# Mutating a minibinder against an Alistipes cupin

The target is a cupin type-2 domain-containing protein from Alistipes sp.

Target sequence: MERTKAYKYLALASGFRNAKAEPFEVTVEPNDQPIHLNTHPDQEFNLVLVGSLQLQIAGNDIILNEGDSIYFDASKPHGMKALNNKNVKFLAIII

Starting binder sequence: NSKSKKLKKALIKFFVEVAYALYEKIVEDYPNASKKKIKEARKLFKKLLDETVKALEEAEEITAEELMEYLYELMDEVEEFLESQ

Predicted complex (target, then binder):
């Protein structure tokens, strides 16, 4: 059984001297796996560029469409899935 | 096109929100800066942010990578001021 990689990360502008903000362009592919919850000790800003994203954060479900953004405490359990059986692409800024 | 312009507006709004959060994180690295220095840094930040937003609004198109370059350049200027005598 082949495991599908849920997230693909592309680091943006990663050479800057004081990189307190870590920018990524993230692609999430649709899959049938249960949402995987993570934590990290940061603040996270997301902006959906293409598609639709389901974000689970601290026991809540939030749907973000193209142009929607969210700011949340990433130390809370959170995870993401692509909706509508198509890839979602979003900009993530970790601060 | 109209989808591209809608995305540009969303990127600019997002940029402003991130810029304020990042500014606050940067200021935390200077706990010994005087109240006067911090007040001047905030004025500089707001001036640079406003100038950057105006430039972004006038641009035909903006990529996410270009947006991040603007963000880092803005913050570098603020940090240079905070490190100065």
């Amino acid at each position: 059984m082949e495991r599908t990689k849920a997230y693909k990360y592309l680091a943006l502008a990663s050479g800057f001297r004081n990189a307190k903000a870590e920018p990524f362009e993230v692609t999430v592919e649709p899959n049938d796996q249960p949402i995987h919850l993570n934590t990290h000790p940061d603040q996270e800003f997301n902006l959906v560029l293409v598609g639709s994203l389901q974000l689970q954060i601290a026991g809540n479900d939030i749907i973000l469409n193209e142009g929607d953004s969210i700011y949340f405490d990433a130390s809370k359990p959170h995870g993401m899935k692509a909706l509508n059986n198509k890839n979602v692409k979003f900009l993530a800024i970790i601060i | 096109n109209s989808k591209s312009k809608k995305l540009k507006k969303a990127l600019i709004k997002f940029f402003v929100e991130v810029a304020y959060a990042l500014y606050e994180k940067i200021v935390e690295d200077y706990p010994n800066a005087s109240k006067k220095k911090i007040k001047e840094a905030r004025k500089l930040f707001k001036k640079l942010l406003d100038e950057t937003v105006k430039a972004l609004e006038e641009a035909e198109e903006i990529t996410a990578e270009e947006l991040m370059e603007y963000l880092y350049e803005l913050m570098d200027e603020v940090e240079e001021f905070l490190e100065s005598q």

All structures and outcomes here are computed predictions, untested by experiment.

## Round 1: p.Thr52Ser + p.Tyr72Phe

Binder Thr52, in helix 2, has no steady target contact. Tyr72, in helix 3, rests against target Ala13, Phe16 and Pro23 and hydrogen-bonds to the Ala21 backbone.

Computationally, the mutant binds more favorably than the starting design and becomes the reference, on which further mutations are built. Phe72 loses the hydrogen bond but touches all four residues, suggesting that the hydroxyl is dispensable. Either mutation could account for the gain.

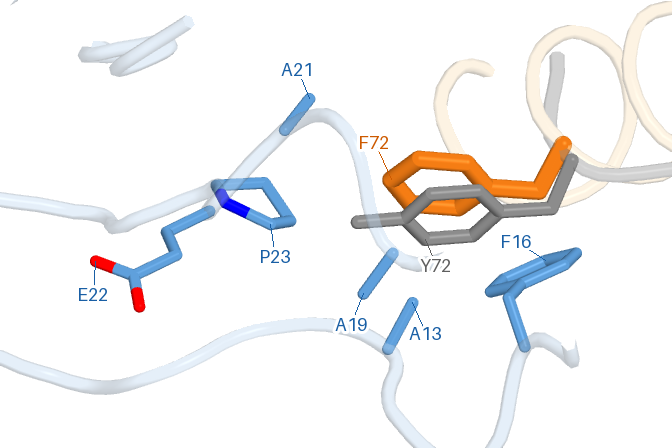
Binder p.Tyr72Phe, with the old side chain gray, the new one orange, and target residues including Ala13, Phe16, Ala21 and Pro23 blue. Here and below, any dashes link polar atoms that lie close in one sampled model; the text goes by what most predictions agree on, which may be fewer bonds.

## Round 2: p.Lys3Leu + p.Phe72Leu

Binder Lys3, in helix 1, forms a salt bridge with target Glu66, while Phe72 meets target Ala13, Phe16, Ala21 and Pro23.

The pair produces essentially unaltered predicted binding, so the reference stays. Leu3 has no steady partner, and Leu72 loses only target Ala21. Neither the salt bridge nor the aromatic ring appears essential.

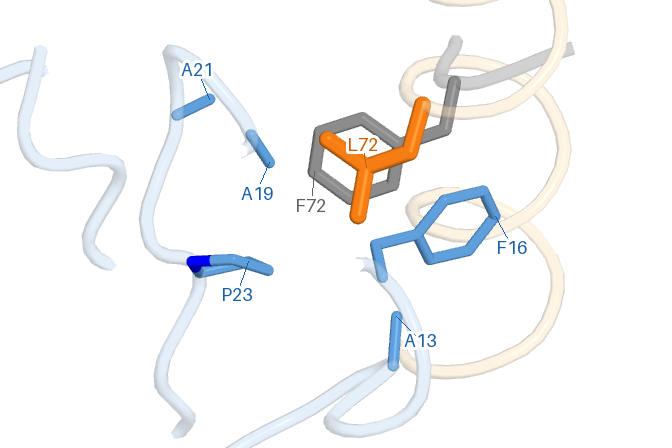
Binder p.Phe72Leu beside target Ala13, Phe16, Ala21 and Pro23.

## Round 3: p.Leu7Met + p.Asp76Asn

Binder Leu7, in helix 1, grazes target Val48 and Leu49. Asp76, in helix 3, just reaches target Phe16 and Arg17.

This variant's affinity is estimated to be higher, and it becomes the reference. Met7 lies against target Leu49 and Glu66, while Asn76 contacts target Arg17 and hydrogen-bonds to the Gly15 and Arg17 backbones. Methionine's reach may help, as may asparagine's amide, which can donate hydrogen bonds where aspartate cannot.

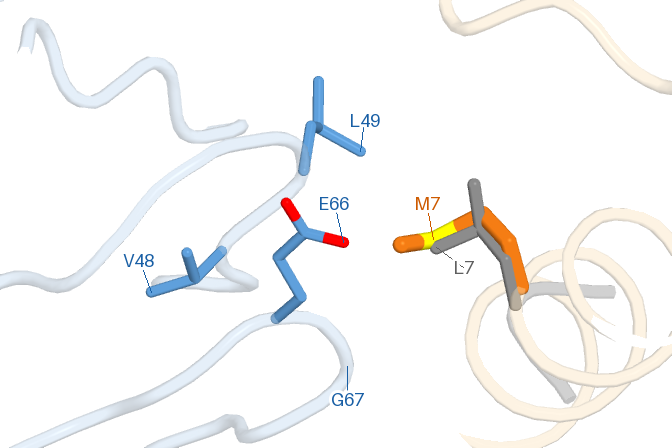
Binder p.Leu7Met near target Val48, Leu49 and Glu66.

## Round 4: p.Glu17Met + p.Val18Met

In helix 1, binder Glu17 skims target Phe45 and Ser69, and Val18 sits against target Phe45 and Ile93.

With these mutations, binding is predicted to weaken sharply, and both are dropped. Both methionines touch target Phe45, and Met18 retains target Ile93, so these contacts do not explain the loss. Position 18 may need a compact side chain.

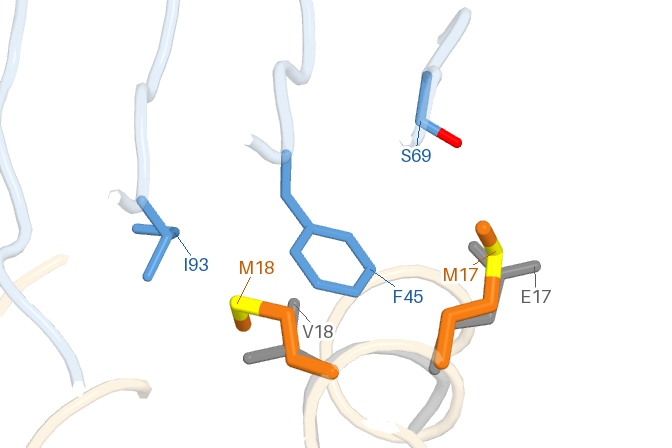
Binder p.Glu17Met + p.Val18Met with target Phe45, Ser69 and Ile93.

## Round 5: p.Met7Leu + p.Ala64Lys

Binder Met7 contacts target Leu49 and Glu66. Ala64, in helix 3, touches target Glu25 and Leu91.

The pair yields a far looser binder in the model and is discarded. Lys64 reaches target Leu12 and forms a salt bridge with Glu25 but leaves Leu91, while binder Leu7 only brushes target Leu49. The new charge pair probably cannot repay the lost hydrophobic packing.

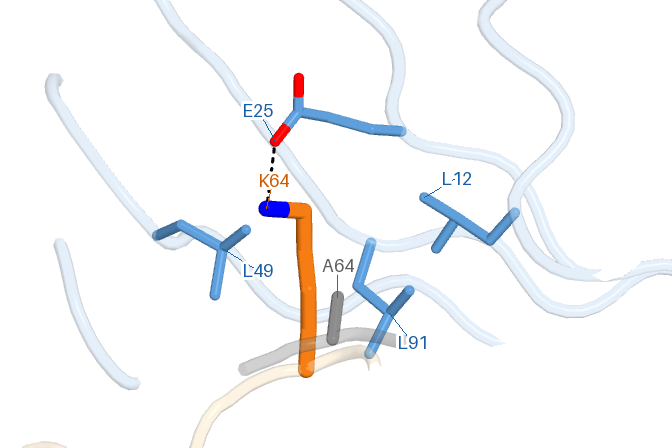
Binder p.Ala64Lys among target Leu12, Glu25, Leu49 and Leu91.

## Round 6: p.Ala64Val + p.Glu80Asp

Binder Ala64 again starts against target Glu25 and Leu91. Farther along helix 3, Glu80 makes marginal contact with target Arg17.

The bottom line is improved predicted binding, making this the reference. Val64 nestles against target Leu49 and Leu91, and Asp80 takes over a salt bridge to target Arg17 from binder Glu83. Valine plausibly suits the two leucines, and the shorter acid may place its charge better, though their effects are not separated.

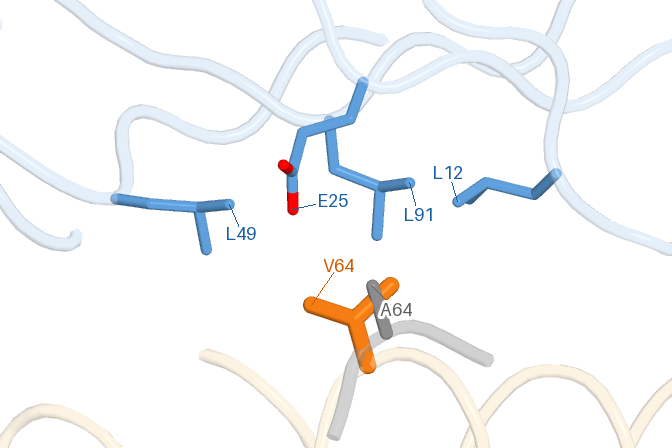
Binder p.Ala64Val among target Leu12, Glu25, Leu49 and Leu91.

## Round 7: p.Lys25Arg + p.Glu79Lys

Binder Lys25, in helix 1, leans on target Ile95. Glu79, in helix 3, hydrogen-bonds to target Asn18.

Computationally, this mutant binds less favorably than the reference and is set aside. Arg25 only grazes target Lys20, Gln43 and Ile95, while Lys79 bonds to the target's Asn18 backbone. Looser packing could be responsible, as could positive charge near target Arg17 and Lys20.

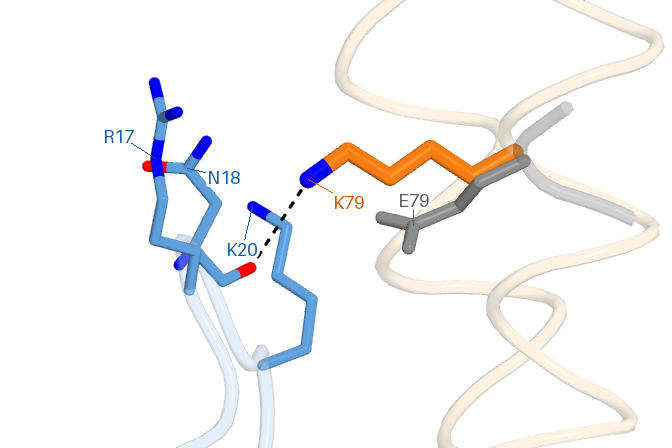
Binder p.Glu79Lys near target Arg17, Asn18 and Lys20.

## Round 8: p.Lys5Glu + p.Tyr23Phe

Binder Lys5 and Tyr23, both in helix 1, make no lasting contact with the target.

These mutations produce little change in predicted binding and are not kept. Neither new residue engages the target, which probably explains why even a charge reversal is tolerated.

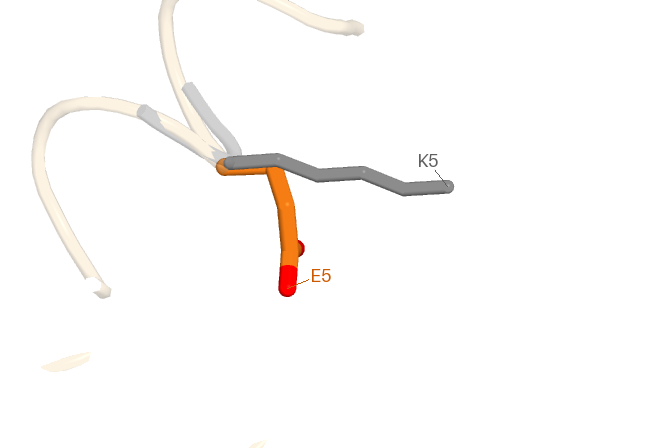
Binder p.Lys5Glu, with no target residue close enough to draw.

## Round 9: p.Ala59Met + p.Met75Leu

Binder Ala59 lies in a loop without a steady target partner. Met75, in helix 3, rests on target Phe16.

Affinity is estimated to be close to that of the reference, which stands. Met59 gains no partner, and Leu75 still meets target Phe16, suggesting that either hydrophobic side chain serves at position 75.

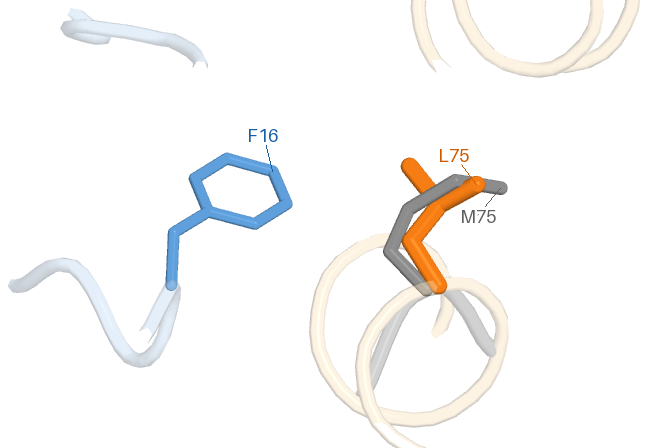
Binder p.Met75Leu beside target Phe16.

## Round 10: p.Ala21Met + p.Glu79Phe

Binder Ala21, in helix 1, touches target Phe45, and Glu79 hydrogen-bonds to target Asn18.

With this pair applied, binding is expected to weaken, so the reference holds. Met21 spreads across target Phe45, Tyr71 and Ile95, while Phe79 contacts target Asn18 without a hydrogen bond. Losing that bond, or crowding at position 21, may outweigh the added packing.

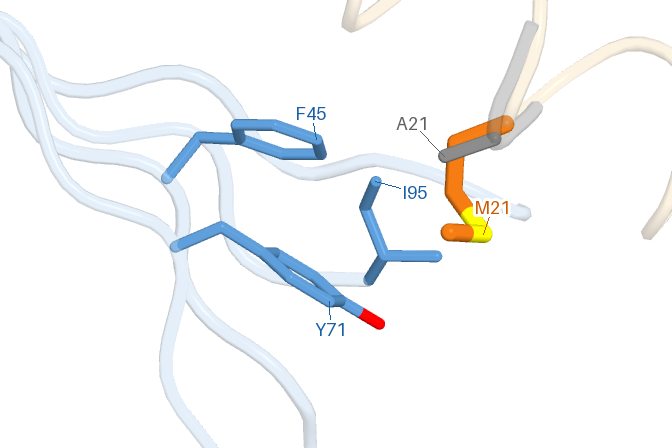
Binder p.Ala21Met with target Phe45, Tyr71 and Ile95.

## Round 11: p.Lys6Arg + p.Ala10Gly

In helix 1, binder Lys6 brushes target Glu66, and Ala10 sits against target Gly67.

The mutations yield a looser predicted binder and are dropped. Arg6 gains a hydrogen bond to the target's Glu66 backbone and a salt bridge with Asp68, but Gly10 scarcely reaches target Leu47 and Gly67. Glycine removes a methyl group and tends to destabilize helices, which may cancel more than arginine adds.

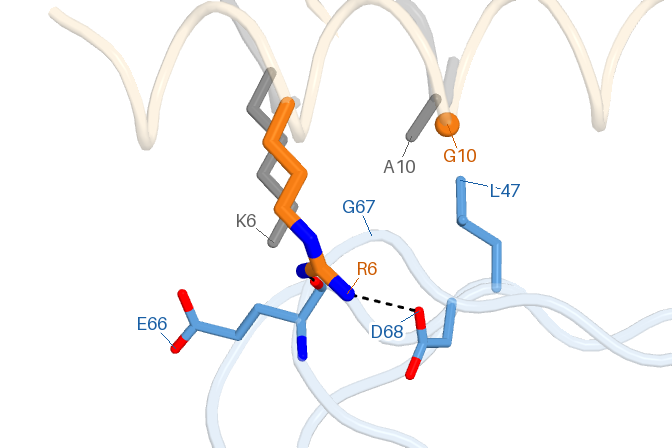
Binder p.Lys6Arg + p.Ala10Gly near target Leu47, Glu66, Gly67 and Asp68.

## Round 12: p.Ala10Met + p.Glu79Tyr

Binder Ala10 contacts target Gly67, and Glu79 bonds to target Asn18.

The net result is poorer predicted binding, and neither mutation is kept. Met10 finds no partner beyond target Gly67, and Tyr79 exchanges the hydrogen bond for packing against target Arg17. Binder Phe72 and Asn76 also lose contacts along that target loop, so added bulk may disturb the fit.

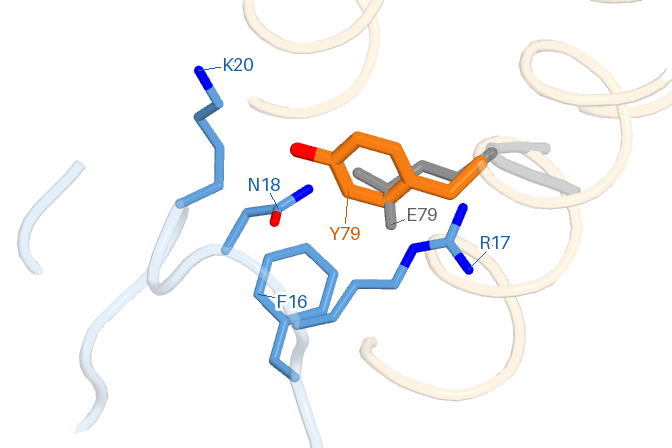
Binder p.Glu79Tyr beside target Phe16, Arg17, Asn18 and Lys20.

## Round 13: p.Phe14Gln + p.Val18Tyr

Binder Phe14, in helix 1, spans the target's strands at Phe45, Asn46, Leu47, Ser69, Leu91 and Ile93. Binder Val18 shares target Phe45 and Ile93.

Computationally, the mutant binds far less favorably than the reference and is discarded. No reliable bound arrangement emerges, so its contacts cannot be described. A polar amide on this largely hydrophobic patch, a bulky ring replacing valine, or both probably disrupt the interface core.

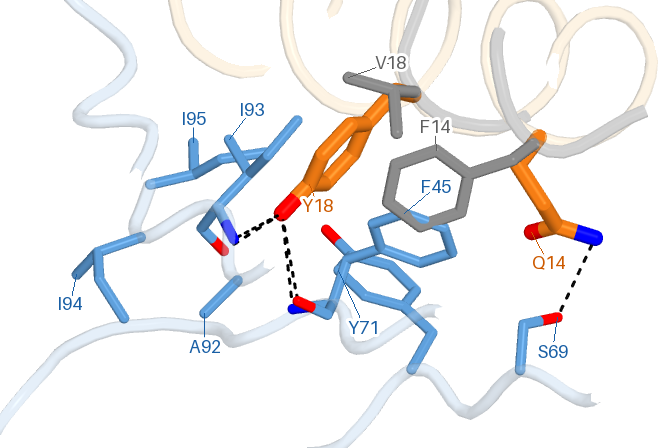
Binder p.Phe14Gln + p.Val18Tyr with target residues including Phe45, Ser69 and Ile93.

## Round 14: p.Ala10Tyr + p.Asn76Gln

Binder Ala10 meets target Gly67, while Asn76 hydrogen-bonds to the target backbone at Gly15 and Arg17.

The pair produces weaker modelled binding, leaving the reference in place. Tyr10 still touches only target Gly67, and Gln76 loses the backbone bonds, merely skimming target Arg17. Glutamine's extra methylene may misplace the amide, and tyrosine may be too large for position 10.

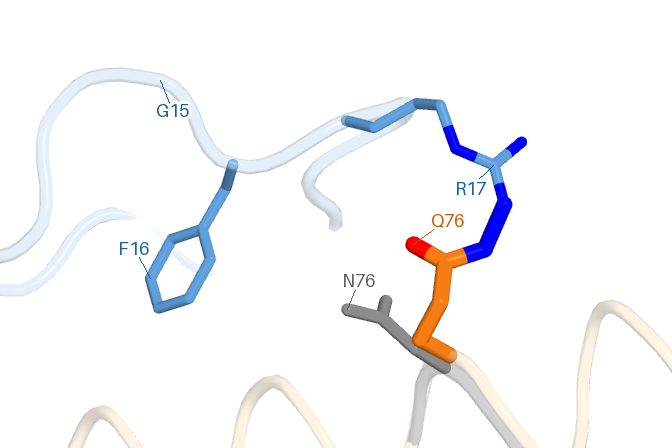
Binder p.Asn76Gln beside target Gly15, Phe16 and Arg17.

## Round 15: p.Glu65Leu + p.Phe72Tyr

In helix 3, binder Glu65 grazes target Leu12, and Phe72 now covers target Ala13 through Phe16, plus Pro23.

Estimated affinity is similar to that of the reference, which is retained. Leu65 remains peripheral, while Tyr72 gives up target Pro23 and hydrogen-bonds to the Ala13 backbone. That trade may be roughly even, suggesting little preference between the two rings in this setting.

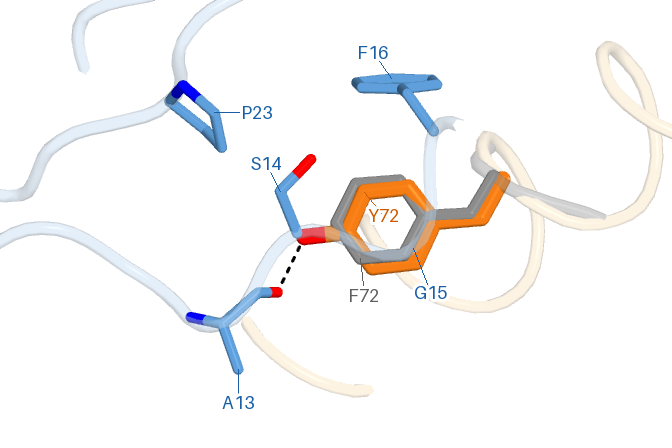
Binder p.Phe72Tyr with target Ala13, Ser14, Gly15, Phe16 and Pro23.

## Round 16: p.Met68Phe + p.Asp80Ile

In helix 3, binder Met68 lies against target Pro23 and Ile93, and Asp80 pairs with target Arg17.

These mutations yield a looser binder in the prediction and are dropped. Phe68 adds target Leu12 and Leu91, but binder Phe14, Val64 and Leu71 each lose contact with a partner. Ile80 cannot form the salt bridge, which returns to binder Glu83. The rigid ring may displace its neighbors, or the lost aspartate may matter more.

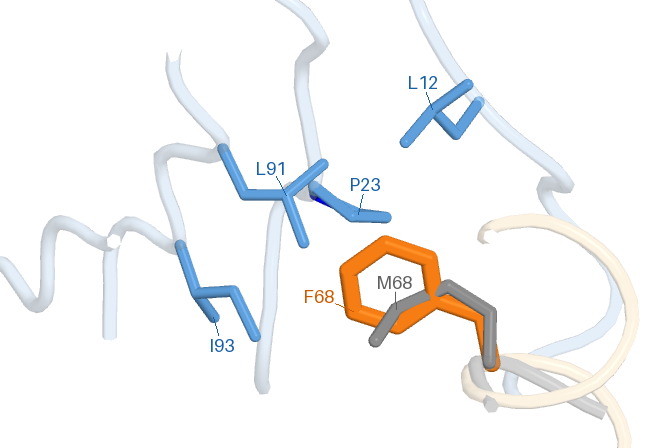
Binder p.Met68Phe among target Leu12, Pro23, Leu91 and Ile93.

## What this target wants from a binder

The best design is the reference from round 6, carrying p.Leu7Met + p.Thr52Ser + p.Ala64Val + p.Tyr72Phe + p.Asp76Asn + p.Glu80Asp. It is predicted to bind far better than the start, with a confidently modelled interface.

Final binder sequence: NSKSKKMKKALIKFFVEVAYALYEKIVEDYPNASKKKIKEARKLFKKLLDESVKALEEAEEITVEELMEYLFELMNEVEDFLESQ

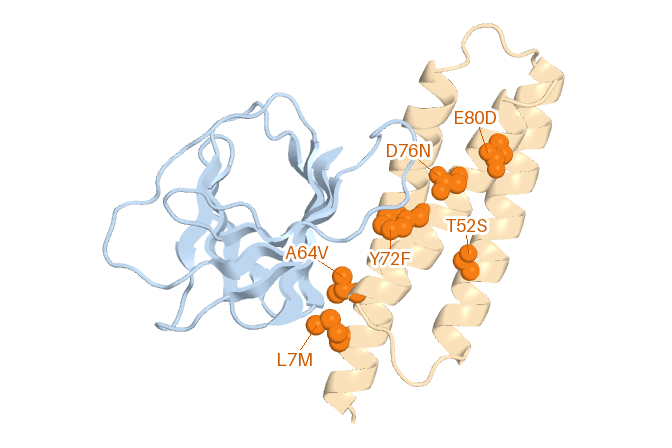
The final complex, with the target pale blue, the binder pale orange and the mutated side chains as orange spheres.

Because mutations come in pairs, preferences at single positions are inferences. On the target's strands, the predictions favor closely fitted hydrophobic side chains: binder Phe14 and Val18 over target Phe45 and Ile93, Met7 and Val64 around target Leu49, and flexible Met68 against target Pro23 and Ile93. Alanine appears to suit binder positions 10 and 21.

Along the target loop from Ala13 to Asn18, they favor hydrophobic or aromatic cover for Phe16 from binder positions 72 and 75, followed by well-placed polar groups: Asn76 for the target backbone, Glu79 for target Asn18 and Asp80 for target Arg17.

The predictions most strongly disfavor variants that replace binder Phe14 or Val18, or that combine Leu7 with Lys64. They also argue against glycine at position 10, extra bulk at 10, 21 or 68, a longer amide at 76, and removing the acids at 79 and 80. Additional contacts alone do not ensure better predicted binding.